# Comparing minibinder variants against YneA

The target is the cell division suppressor protein YneA from Listeria monocytogenes serotype 4b.

Target sequence: MTMKLIWDKFYVSIIFVLTCIILGIILMCTVVGGGNDYSEVNVSEGDSLWALADQYAGKSDMAKADFVSWVEKENNLADGHVEAGDSVVIPVHKTKLIKSDSTIQLANQ

Starting binder sequence: GPAEEELTTVLINIAIIITAAQKIQAPINAVKEKVESEIKKHGKAGKKIRKVARIVNIVESIHKELLEIAMSIEMDELEKVLKKLND

Predicted starting complex, target first:
């Protein structure tokens, strides 16, 4: 049949074009699919995920244990370890965090 | 003749492969530039940008390997056809 004749002549080109389309779709999904509003905070010296949970879990409507688990999973942290000077993503909406940072700074005076 | 028709087919295949490779390289480069811009702006990569960087590097690596294989197949076929034409 005509399709078999075309395949026999052009199969390398057909397969390559199909893989390029698939790779292009993967790139588009990567660019489009990340509508995450969550905030990123700096880790201070001596901080832990539990200290961050103490500060921020209430703004996320999460129990502290759930907050820690979320942060560990989202940031690929081994053994819950964070280093001073690193940034971690937390499950708090950016709008809430910006206002809360100002409030927290005032409260810590 | 038949040998000239085989040559035409191989050259069309090569042209299609090269065109498709050029068309996918542009969006790969665009994503890489966006990743570099975000790292430069913040001084380090956030988790989301690191994930995008990993994915685009894997995609580019796969693309380059597949391009090399496709061109090797077509170059071998081109060599065979050229030997037929020289006989």
């Amino acid at each position: 049949m005509t399709m078999k004749l075309i395949w026999d002549k052009f199969y390398v080109s057909i397969i390559f074009v199909l893989t390029c389309i698939i790779l292009g779709i993967i790139l588009m999904c990567t660019v489009v699919g990340g509508g995450n509003d969550y905030s990123e905070v700096n880790v201070s010296e001596g901080d832990s995920l539990w200290a961050l949970a103490d500060q921020y879990a209430g703004k996320s409507d999460m129990a502290k244990a759930d907050f820690v688990s979320w942060v560990e999973k989202e940031n690929n942290l081994a053994d819950g370890h964070v280093e001073a000077g690193d940034s971690v993503v937390i499950p708090v909406h950016k709008t809430k965090l910006i206002k809360s940072d100002s409030t927290i700074q005032l409260a810590n005076q | 003749g038949p040998a000239e028709e085989e040559l035409t087919t191989v050259l069309i295949n090569i042209a299609i492969i090269i065109t498709a490779a050029q068309k996918i390289q542009a969006p790969i480069n665009a994503v890489k530039e966006k990743v570099e811009s975000e790292i430069k702006k913040h001084g380090k990569a956030g988790k989301k940008i690191r994930k995008v960087a990993r994915i685009v590097n894997i995609v580019e690596s796969i693309h380059k390997e597949l391009l090399e294989i496709a061109m090797s197949i077509e170059m071998d076929e081109l060599e065979k056809v050229l030997k037929k034409l020289n006989d």

All structures and outcomes here are model predictions, and none is an experimental measurement.

## Trial 1: Pro27 to Ile, Val31 to Ala, Val52 to Ile

How do these mutations affect the starting binder?

Result: Predicted binding is slightly improved, and this variant becomes the current lead. In helix 2, Ile52 rests against target Thr30, as valine does. In helix 1, positions 27 and 31 still only graze the target, while Lys34 gains contact with target Val31. Removing proline may steady the helix, but no mutation is tested alone.

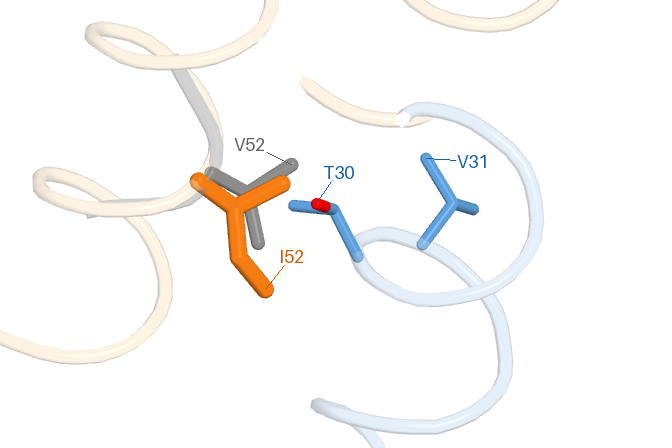
Val52 to Ile, with the old binder overlaid on the new pose, shows the old side chain in gray, the new in orange, and target Thr30 and Val31 in blue. Each close-up shows one of several predicted models, with close polar atoms joined by dashes; the text counts only contacts that most of the models share.

## Trial 2: Gly46 to Ser, Lys48 to Arg, Val59 to Thr

What follows from these loop and helix 2 mutations?

Result: Predicted binding is essentially unchanged, so the current lead stays. Arg48 hydrogen-bonds to the backbone of target Gly34 and Gly35, a stretch that lysine only brushes. Thr59 keeps valine's contacts with target Leu23 and Leu27, and Ser46 remains peripheral.

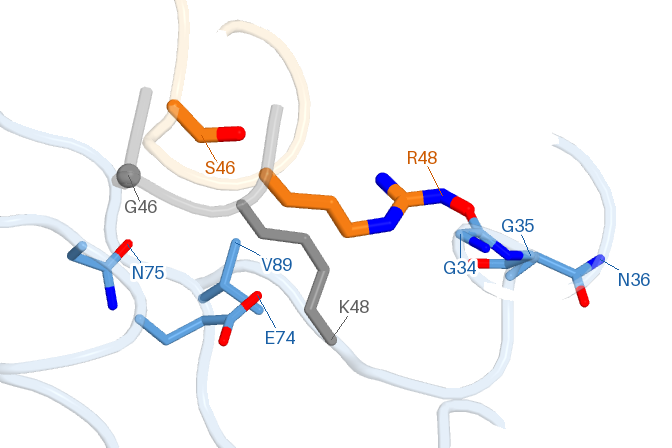
Lys48 to Arg and Gly46 to Ser appear with target Gly34, Gly35, Asn75 and Val89.

## Trial 3: Ile17 to Tyr, Ile28 to Val

How does replacing these helix 1 isoleucines turn out?

Result: The pair is strongly disfavored by the calculation and is dropped. In the current lead, Ile17 meets target Phe16 and Ile28 meets target Leu27. The variant cannot be placed reliably, so its contacts are unknown. A bulky, polar-tipped tyrosine may fit poorly beside Phe16, though the smaller Val28 could also contribute.

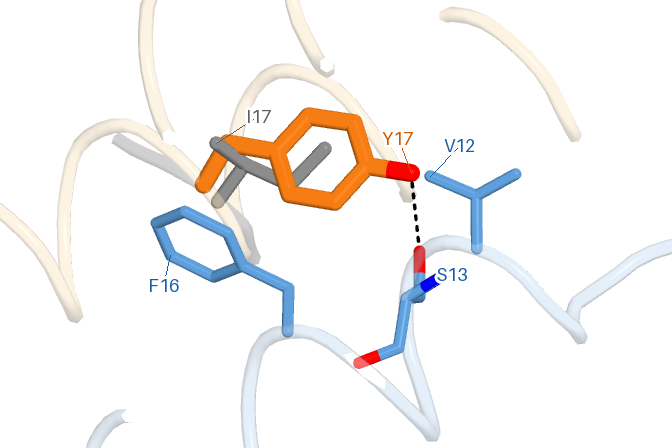
Ile17 to Tyr is overlaid near target Val12, Ser13 and Phe16.

## Trial 4: Ile24 to Leu, Leu66 to Thr

What happens with a reshaped side chain in helix 1 and a smaller one in helix 2?

Result: The predicted effect is slightly positive, and both mutations carry forward. Leu24 preserves the contacts with target Cys20 and Leu23. Thr66 keeps target Phe16 but loses Thr19, while binder Ile27 settles against target Leu27. Leucine's branching may suit this nonpolar patch, although its effect is not isolated.

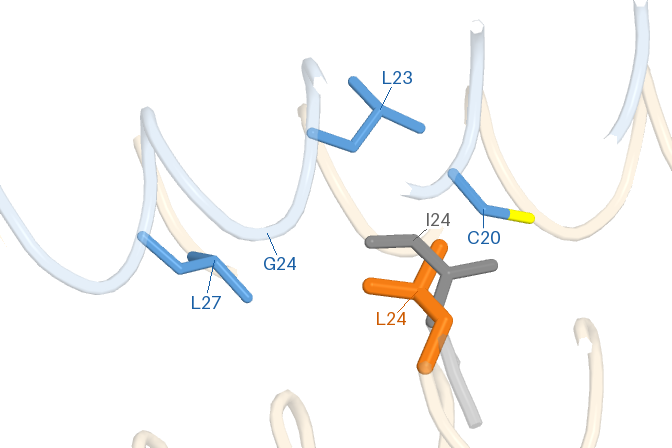
Ile24 to Leu is shown with target Cys20, Leu23, Gly24 and Leu27.

## Trial 5: Ile55 to Thr, Val59 to Ile, Leu67 to Phe

How does this version of helix 2 compare?

Result: The calculation has no clear preference, and the current lead stands. The larger Ile59 adds target Ile26 to its contacts with Leu23 and Leu27. Thr55 still meets target Thr30, and Phe67 takes over leucine's contact with target Phe16.

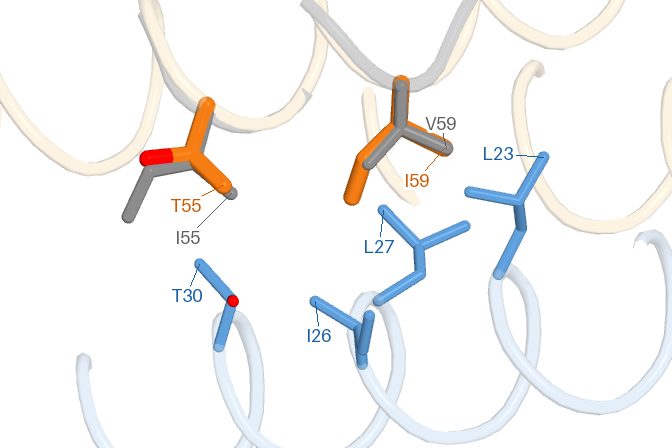
An overlay shows Val59 to Ile and Ile55 to Thr beside target Leu23, Ile26, Leu27 and Thr30.

## Trial 6: Asn13 to Leu, Ala20 to Phe, Thr66 to Val

What does a more hydrophobic binding face do?

Result: Predicted binding is reduced, and the mutations are discarded. Asn13 hydrogen-bonds to target Ser13 and the backbone of target Lys9, whereas Leu13 retains only the packing against target Phe10. Position 20 switches from target Phe16 to Val17, and Val66 reaches target Thr19. The lost hydrogen bonds are a plausible cause, as is the bulk of Phe20.

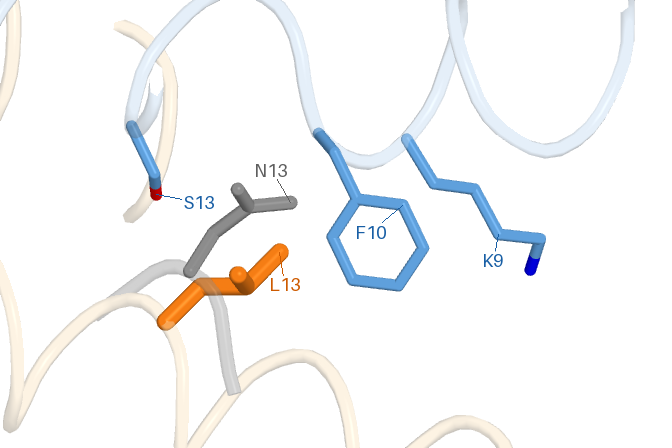
Asn13 to Leu is drawn with target Lys9, Phe10 and Ser13.

## Trial 7: Ile55 to Thr, Val59 to Ile

How does this pair fare without Phe67?

Result: The predicted effect is neutral, so neither is adopted. Thr55 again keeps target Thr30, and Ile59 adds target Ile26. The binder shifts, gaining a salt bridge from Lys34 to target Asp37 while losing contacts such as Ile52 with target Thr30. Comparison with trial 5 suggests that Phe67 makes little difference in this background.

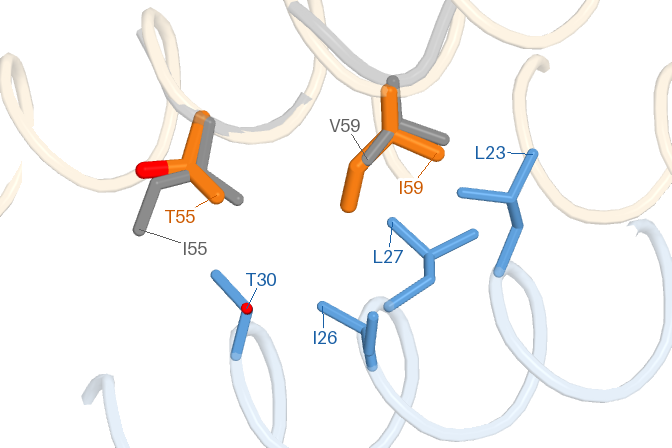
Val59 to Ile and Ile55 to Thr are overlaid near target Leu23, Ile26, Leu27 and Thr30.

## Trial 8: Lys48 to Arg, Ile55 to Thr, Val56 to Ala

What comes of combining arginine with two smaller helix 2 residues?

Result: This set is slightly favored by the calculation and joins the current lead. Arg48 keeps lysine's contact with target Gly34. Thr55 now touches target Leu27 as well as Thr30, and Ala56 stays on Leu27. Binder Ala31 and Ile52 gain target Leu27 and Val31, respectively. Smaller side chains may let the helices nestle closer.

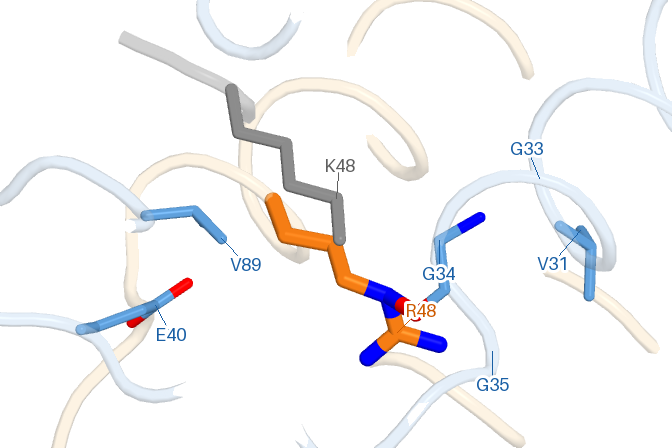
Lys48 to Arg appears with target Val31, Gly33, Gly34 and Gly35.

## Trial 9: His42 to Glu, Lys47 to Asn, His63 to Phe

How do mutations at three marginal positions play out?

Result: The predicted effect is negative, and the current lead is retained. Asn47 gains a hydrogen bond to the backbone of target Asn75, and Phe63 lies against target Phe16. However, Glu42, replacing a histidine with no stable contact, sits near target Glu40. Binder Glu38 approaches it too, and binder Lys41 nears target Lys94. Repulsion between like charges may outweigh the gains.

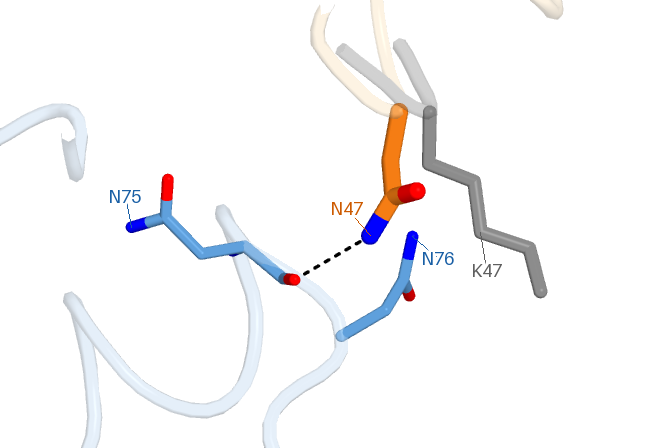
Lys47 to Asn is overlaid beside target Asn75 and Asn76.

## Trial 10: Ile27 to Met, Asn29 to Asp, Arg50 to Lys

Does this combination alter the prediction?

Result: Predicted binding stays about level, and nothing carries forward. Met27 touches target Gly24 instead of Leu27 and Met28, while positions 29 and 50 remain off the interface. Binder Arg48 gains a salt bridge to target Asp37, perhaps offsetting lost packing around target Leu27.

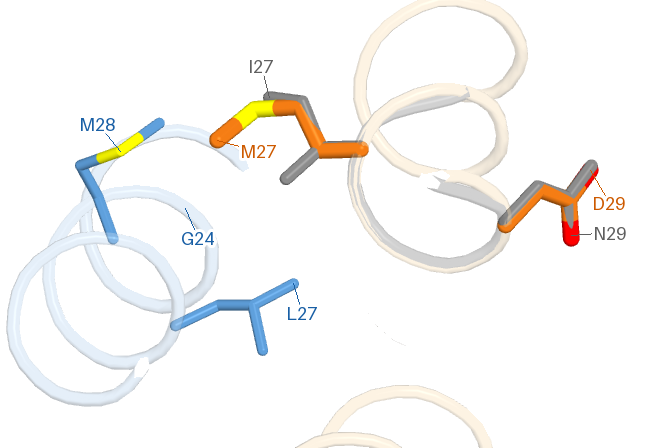
An overlay shows Ile27 to Met and Asn29 to Asp with target Gly24, Leu27 and Met28.

## Trial 11: Ala21 to Gly, Ile27 to Leu, Lys47 to Ala

What if two side chains shrink and another changes shape?

Result: The variant is neither favored nor disfavored by the calculation and is set aside. Gly21 loses most of alanine's contact with target Phe16. Leu27 adds target Gly24, and Ala47 meets target Asn75 more fully than lysine does, but binder Thr55 and Ala56 lose target Leu27.

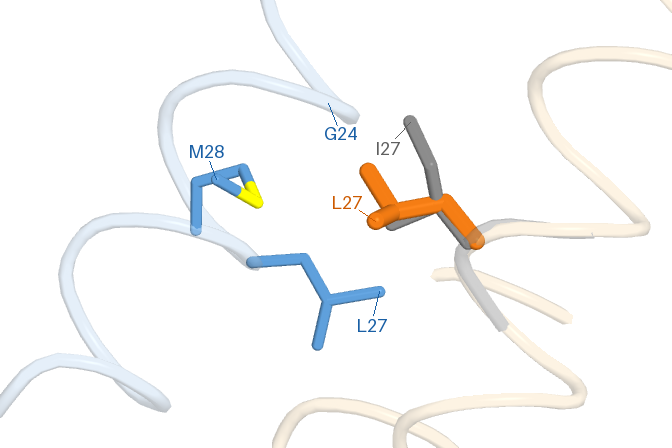
Ile27 to Leu is overlaid near target Gly24, Leu27 and Met28.

## Trial 12: Lys34 to Tyr, Lys47 to Ala, Leu67 to Phe

How does a binder with fewer lysines and more aromatic rings fare?

Result: Predicted binding improves slightly, making this the current lead. Tyr34 in helix 1 keeps the contact with target Val31, and Phe67 stays on target Phe16. Ala47 rests against target Val88, whereas lysine only skims Asn75. These nonpolar partners may suit the new residues, but no single mutation can take the credit.

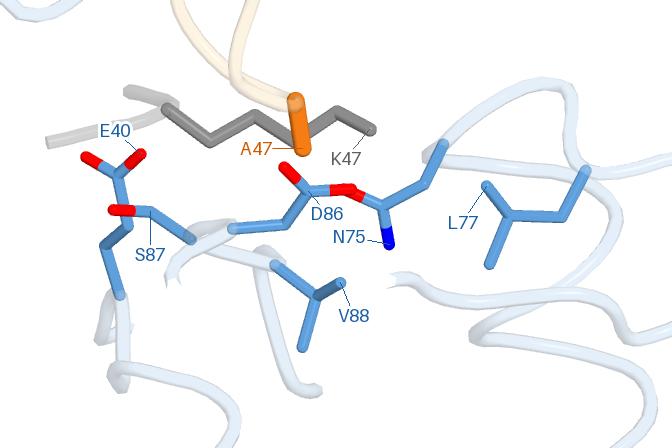
Lys47 to Ala is shown with target Asn75, Asp86, Ser87 and Val88.

## Trial 13: Arg48 to His, Arg50 to His

What do histidines do in place of these helix 2 arginines?

Result: There is little predicted effect, so the arginines stay. His48 extends backbone hydrogen bonding from target Val31 to Gly34 and Gly35, while His50 gives up a faint contact with target Asp86. Losses elsewhere, including binder Ile12 against target Phe10, may cancel any benefit.

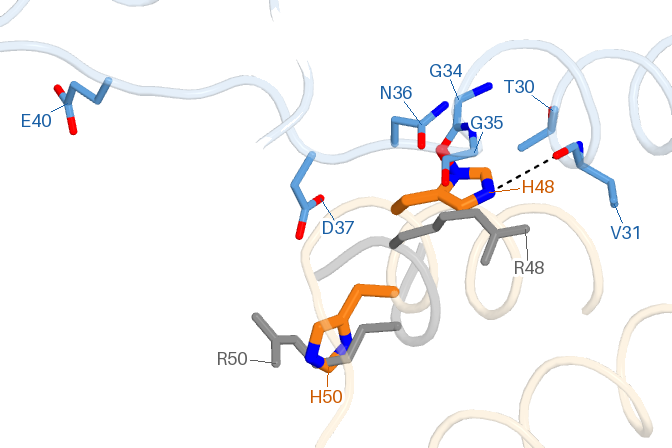
Arg48 to His and Arg50 to His appear with target Val31, Gly34 and Gly35.

## Trial 14: Ile12 to Thr, Lys23 to Ile, Gly46 to Ser

How do these helix 1 and loop mutations compare?

Result: Predicted binding is about the same, and the current lead holds. Thr12 maintains isoleucine's contact with target Phe10, position 23 still has no stable partner, and Ser46 merely brushes target Glu40 instead of Ser87.

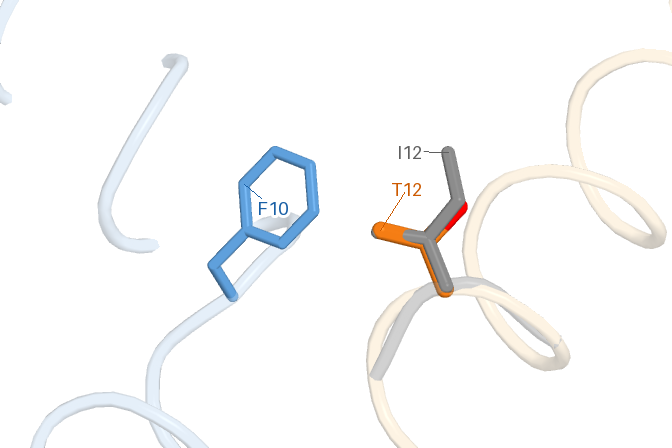
Ile12 to Thr is overlaid beside target Phe10.

## What the predictions favor against YneA

The best design overall comes from trial 12 and also carries the mutations of trials 1, 4 and 8. These slight steps add up to a large predicted improvement over the start, with moderate confidence in the modelled interface.

Final binder sequence: GPAEEELTTVLINIAIIITAAQKLQAIINAAKEYVESEIKKHGKAGARIRKIARTANIVESIHKETFEIAMSIEMDELEKVLKKLND

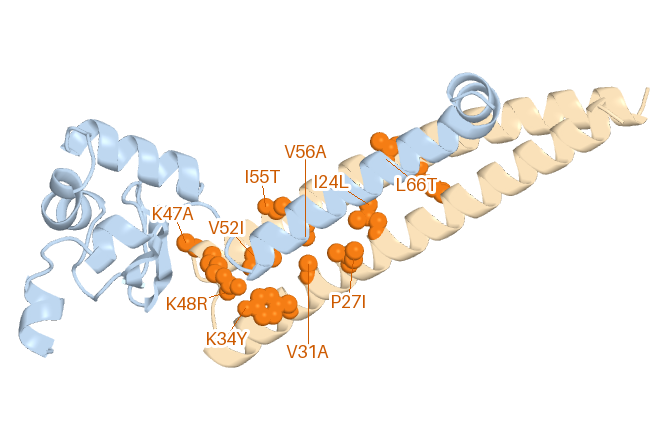
The final complex shows the target in pale blue and the binder in pale orange, with side chains that differ from the start as orange spheres.

The predictions favor a mostly nonpolar face on two binder helices, covering the target from Lys9 to Val31. Binder Ile17, Ala20, Ala21, Thr66, Phe67 and Ala70 surround target Phe16. Aliphatic Leu24, Val59 and Ile62 cover target Leu23, while small Ala31, Thr55 and Ala56 accommodate target Leu27. Larger Tyr34 and Ile52 meet target Val31, and Ala47 reaches Val88 on a target strand.

Hydrogen-bonding side chains flank this core, with Asn13 engaging target Ser13 and the Lys9 backbone, and Arg48 the backbone of target Val31. Variants with extra hydrogen bonds at position 48 or a larger residue at 59 show no net predicted gain.

The features to avoid are inferred from grouped mutations. The calculation disfavors variants that place large aromatic residues at binder position 17 or 20, remove the polar side chain at 13, or bring negative charge close to target Glu40.